The target is pyruvate synthase subunit PorC from Atribacterota.

Target sequence: MHVETVVAGFGGQGILFLGRVLATAGMIDGYHVSWFPSYGPEMRGGTANCVVIISDQEIGSTISDHPNVCIVMNEPSLRRYAPTVRPGGLLVVNSSLITQTHHDSKIQILEVPGNDIAGNDVGDPRTLNMVILGALIGYHSTVKEESIRNALEEILQGKKSKLIDINMKAFYAGKNSISKKIPE

Starting minibinder: GPGDPLYPEIEGDKFTIYDKDAEPLMRFPASLFTPEATQDDEYVTVRLKDKKGRVRFTIRMEKPQ

Co-folded model of the target and the binder:
């Protein structure tokens, strides 16, 4: 198993936290993990991204020119990163904010109305990132879902531990939204 | 140290990897992993080795220009 995931969007969309949870869960599952978070001076108005590589072998590079999985949370990220997905790969699109259609017959495209699910079904718009992660794991289980909770427990300590349950609610809302779309 | 784009600090039986703003990014048991920090002109890299010397985790961050 070797999965290179790029997550891209605006800084306020929880891109780095998504990557942190995924990377931590990969470590808990006993994989080799690489995490390359990128946030620069333009984070408030620009594109943020991270690369998470999870593998059963040692990882030689922290970058991914042609990722297996790409999550795009806004239209600038779609335009920049969707063309980089390797053939046979997966593009996960936040369809709440992305109305532009991407066409590529060589990849799978998963549309998730992440902001609508986070706001309407979860009741907390800040959980967009966990909704998208739930959809990803439900479609392509890179890591065990129990390791997502364990990762949140490691990350969200002290006063922040009260956020674990709402983040897990968002994760399952995203995961369950995909199980209705998976054919047969 | 503080001000580096990425640095590990020992805190009892754990270590925490911090960014340039001293925000905690990841935390690991010091009994299981040994952190190694390296850098070049563009990046700081922290690698965690297990007891067998295998690299289990790598995190990299771009240096400020």
């Amino acid at each position: 198993m070797h999965v290179e995931t790029v997550v891209a969007g605006f800084g306020g969309q929880g891109i780095l936290f998504l990557g942190r949870v995924l990377a931590t869960a990969g470590m808990i599952d006993g994989y080799h993990v690489s995490w390359f978070p990128s946030y620069g001076p333009e984070m408030r108005g620009g594109t943020a991204n991270c690369v998470v590589i999870i593998s059963d072998q040692e990882i030689g590079s922290t970058i991914s020119d042609h990722p297996n999985v790409c999550i795009v949370m806004n239209e600038p990220s779609l335009r920049r990163y969707a063309p980089t997905v390797r053939p046979g790969g997966l593009l996960v699109v936040n369809s709440s904010l992305i109305t532009q259609t991407h066409h590529d017959s060589k990849i799978q495209i998963l549309e998730v109305p992440g902001n609508d699910i986070a706001g309407n079904d979860v009741g907390d718009p800040r959980t967009l990132n966990m909704v998208i992660l739930g959809a990803l794991i439900g479609y392509h289980s890179t890591v065990k879902e129990e390791s997502i909770r364990n990762a949140l427990e490691e990350i969200l300590q002290g006063k922040k531990s009260k956020l674990i349950d709402i983040n897990m609610k968002a994760f399952y809302a995203g995961k369950n939204s995909i199980s209705k779309k998976i054919p047969e | 140290g503080p001000g580096d784009p990425l640095y590990p600090e020992i805190e009892g039986d754990k270590f925490t990897i911090y960014d340039k703003d001293a925000e905690p990014l990841m935390r690991f048991p010091a009994s299981l992993f040994t952190p190694e920090a390296t850098q070049d002109d563009e990046y700081v890299t922290v690698r965690l080795k297990d007891k067998k010397g295998r690299v289990r985790f790598t995190i990299r961050m771009e240096k400020p220009q």

All structures and binding effects here are computed, and only experiments could confirm them.

## Mutant 1: R56Y

Q: Binder R56, on strand 6, hydrogen-bonds to the backbone of target G30 and Y31 and pairs backbones with V33. What does R56Y do?

A: It is predicted to bind far worse, and cannot be placed reliably on the target. Tyrosine probably cannot reproduce arginine's long reach to those backbone groups.

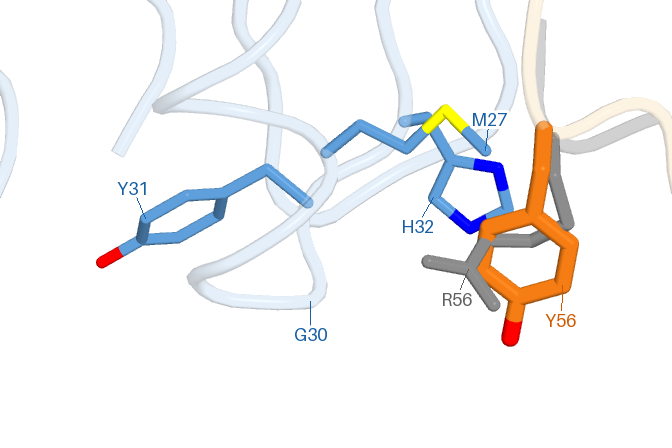
R56Y near target M27, G30, Y31 and H32, with the old side chain gray, the new one orange and target residues blue. Dashes in these pictures mark polar contacts in a single prediction; some don't hold up in repeat predictions, and the text doesn't count them.

## Mutant 2: R54H

Q: Binder loop residue R54 only grazes target E58. How does R54H fare?

A: It ranks about the same and is not kept. Histidine also grazes E58, suggesting that this contact matters little.

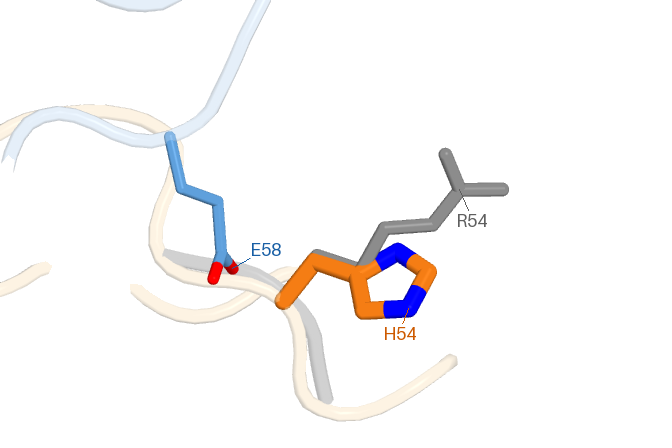
R54H beside target E58.

## Mutant 3: M26F

Q: On binder strand 3, M26 rests against target T24 and W35. What follows from M26F?

A: Predicted affinity is higher, making this the baseline. F26 meets target R20 and W35, while binder L25 gains W35 and binder R27 reaches E154 and Q157. A flat ring plausibly suits the tryptophan and arginine surfaces, although strand 6 loses some packing.

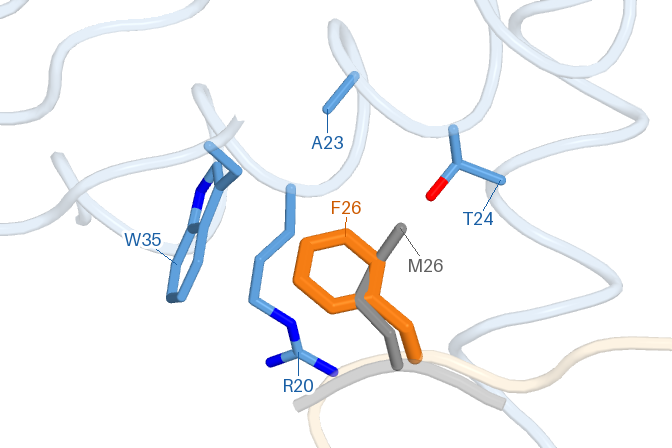
M26F among target R20, A23, T24 and W35.

## Mutant 4: F26P

Q: Binder F26 now lies against target R20 and W35. What happens with F26P?

A: The mutant ranks far worse. Proline touches only target T24, binder L25 loses its backbone hydrogen bond to R20, and binder R27 leaves E154 and Q157. Besides removing the aromatic surface, proline probably distorts the strand.

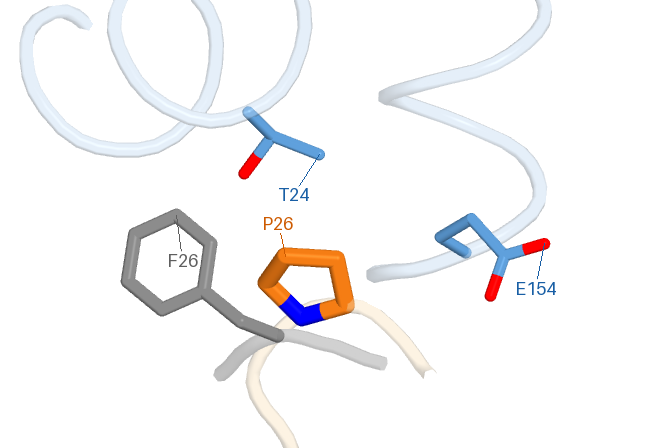
F26P with target T24 and E154, the old binder overlaid on the new pose.

## Mutant 5: P24W and R56L

Q: Binder loop residue P24 has a backbone hydrogen bond to target R20, while binder R56 contacts M27 and bonds to the G30 and V33 backbones. How do P24W and R56L fare together?

A: They are predicted to be severely damaging. W24 trades the R20 bond for contact with target I155, and L56 keeps only the V33 pairing. Losing arginine may be the cause, as with R56Y, but neither change is isolated.

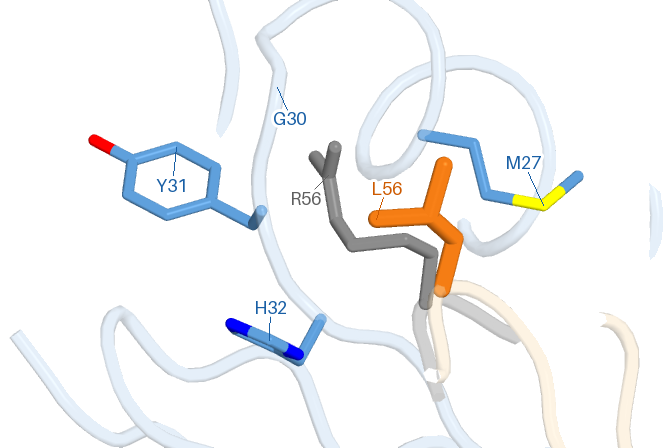
R56L near target M27, G30, Y31 and H32.

## Mutant 6: F57L

Q: Binder F57, on strand 6, covers target A23, M27 and V33. What is the effect of F57L?

A: The change is predicted to be tolerated without gain, so F57 stays. Leucine loses A23 but still reaches M27 and V33, apparently enough for this hydrophobic patch.

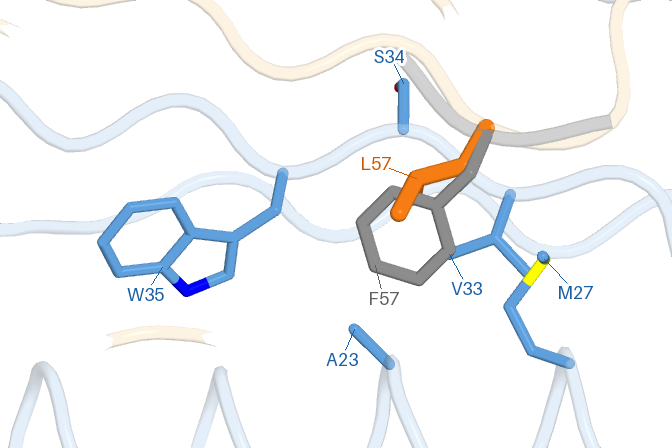
F57L facing target A23, M27, V33, S34 and W35.

## Mutant 7: T16V and I59A

Q: Binder T16, on strand 2, makes no lasting target contact, and I59, on strand 6, leans on target W35. What do T16V and I59A do?

A: The pair outperforms the baseline in silico, and both are carried forward. A59 only brushes W35, while binder F57 gains W35 and loses target A23. Alanine may make room for that ring, or valine may steady its strand; the contributions cannot be separated.

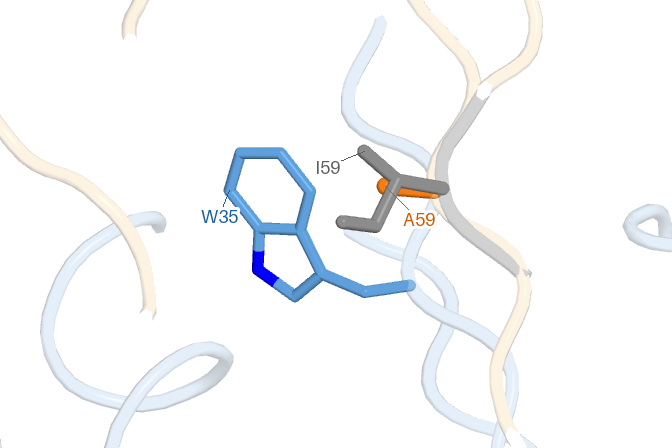
I59A beside target W35.

## Mutant 8: K49Y

Q: K49, on binder strand 5, does not consistently touch the target. Where does K49Y rank?

A: It ranks level with the baseline and is dropped. Tyrosine finds no partner either, which probably explains the result.

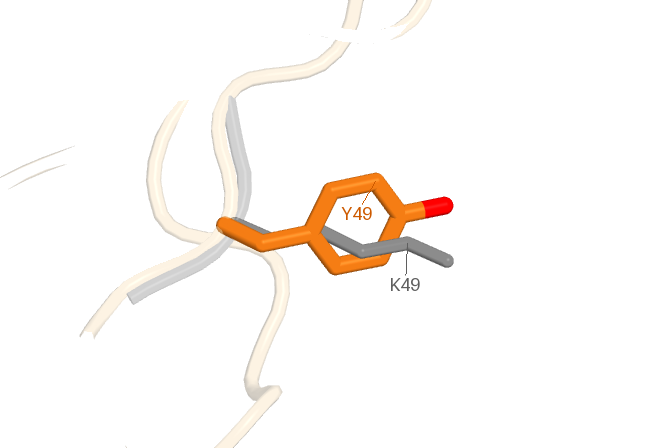
K49Y, with no target residue close enough to draw.

## Mutant 9: F15V

Q: F15, on binder strand 2, has no persistent target contact. How does F15V compare?

A: It is predicted to bind better and becomes the baseline. Valine also stays off the target, and binder R60 loses contact with target T62, so the contacts do not explain the gain.

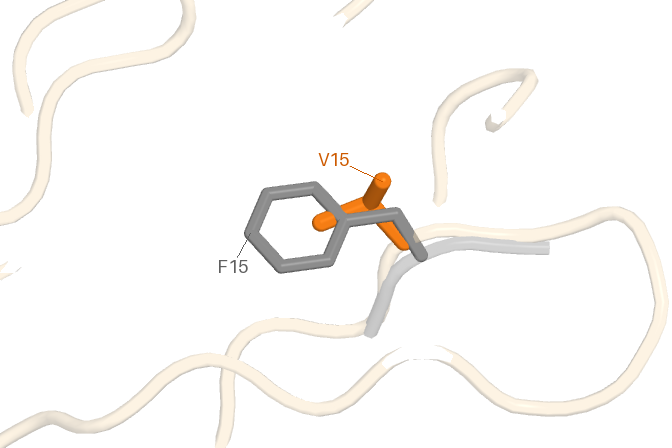
F15V, with no target residue nearby.

## Mutant 10: F57I

Q: Binder F57 now spans target M27, V33 and W35. What does F57I do?

A: Predicted affinity is lower. Isoleucine keeps M27 and V33 but misses W35. Its branching near the backbone may fit less well than leucine's shape, or reaching W35 may matter more after I59A.

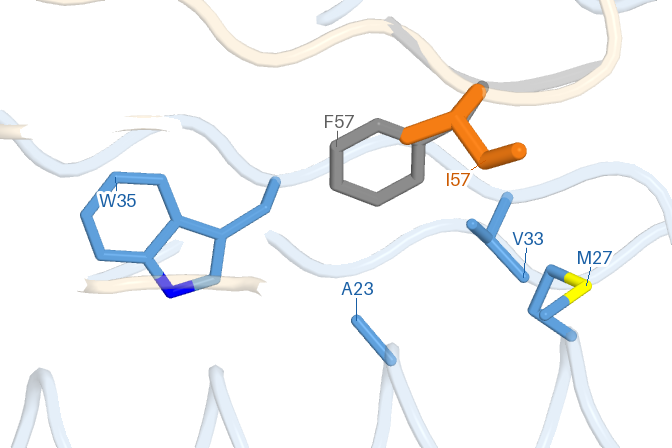
F57I facing target A23, M27, V33 and W35.

## Mutant 11: E23W

Q: Binder loop residue E23 forms a salt bridge with target K160. What comes of E23W?

A: Predicted binding is essentially unchanged, and E23 stays. Tryptophan merely skims K160, suggesting that the salt bridge contributes little.

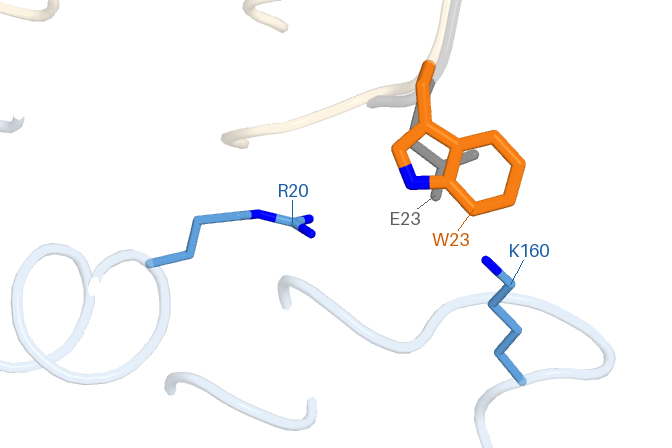
E23W near target R20 and K160.

## Mutant 12: F57E

Q: With binder F57 still against target M27, V33 and W35, how does F57E fare?

A: It underperforms drastically in silico, and no dependable binding arrangement emerges. Burying a negative charge against this hydrophobic patch is probably too costly.

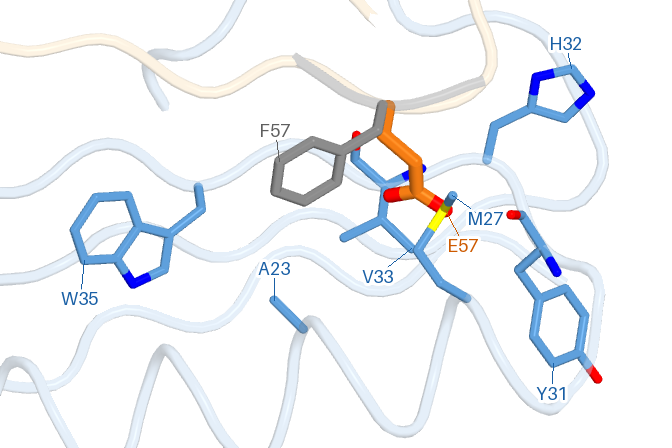
F57E overlaid on the earlier pose, near target A23, M27, V33 and W35.

## Mutant 13: F26Y and F28V

Q: On binder strand 3, F26 contacts target R20 and W35, and F28 contacts target M27. What do F26Y and F28V do together?

A: The mutant ranks worse. Y26 adds target A23, M27 and a hydrogen bond to W35, but binder V28 and F33 both lose M27. That loss may outweigh the additions, though either change could be responsible.

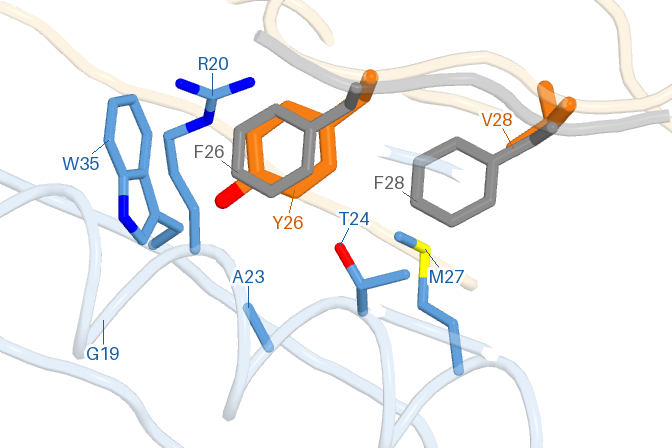
F26Y and F28V among target R20, A23, M27 and W35.

## Mutant 14: F26W and R27Y

Q: Binder F26 sits against target R20 and W35, and its neighbor R27 against target Q157. What follows from F26W with R27Y?

A: The pair is predicted to bind worse. W26 adds target A23 and T24, and Y27 keeps Q157. However, binder K14 and E23 lose their salt bridges to E154 and K160, and binder P24 loses its bond to R20. The bulk of either ring may shift the binder.

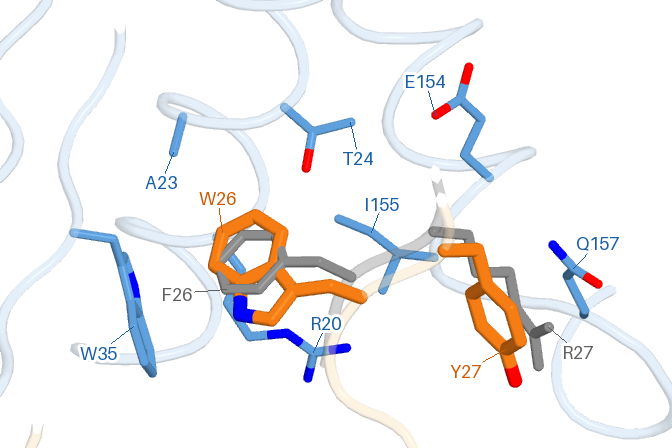
F26W and R27Y among target R20, A23, T24, W35, E154 and Q157.

## Mutant 15: P8Y

Q: P8, on binder strand 1, has no regular target partner. What is the effect of P8Y?

A: It is predicted to be neutral and is not adopted. Tyrosine likewise makes no lasting contact, probably being too distant.

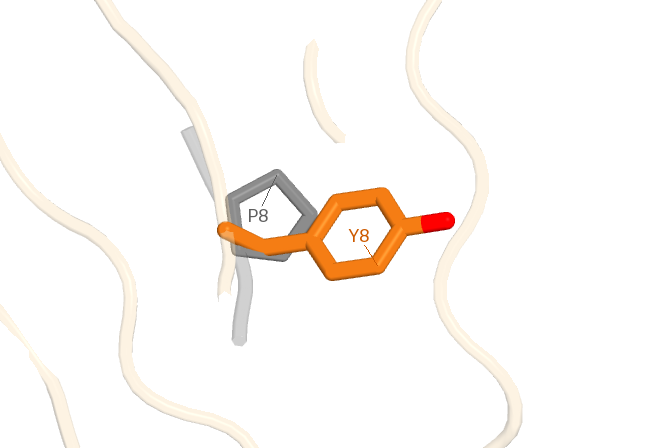
P8Y, with no target residue within drawing range.

## What the predictions favor

The best design carries F15V, T16V, M26F and I59A, and ranks far better than the start.

Final sequence: GPGDPLYPEIEGDKVVIYDKDAEPLFRFPASLFTPEATQDDEYVTVRLKDKKGRVRFTARMEKPQ

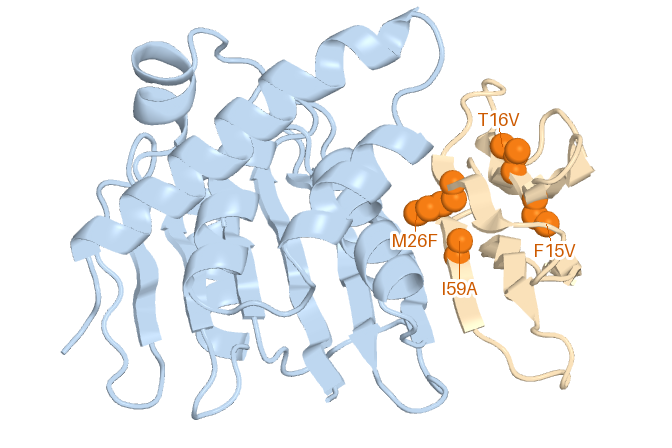
The final complex, with the target pale blue, the binder pale orange and the changed side chains as orange spheres.

The predictions favor a binder strand whose residues 56, 58 and 60 pair with the backbone of target V33 and W35, with arginine at 56 reaching the backbone of G30 and Y31. Hydrophobic side chains cover the adjoining surface: binder F26 on target R20 and W35, binder F28 and F33 on M27, and binder F57 on M27, V33 and W35. Leucine at 57 is tolerated in an earlier baseline. Valine at 15, and valine at 16 together with alanine at 59, are also favored, for less certain reasons.

The predictions argue against proline at 26, glutamate or isoleucine at 57, and replacing R56. Larger rings at 26 also rank worse, though they appear only alongside other changes.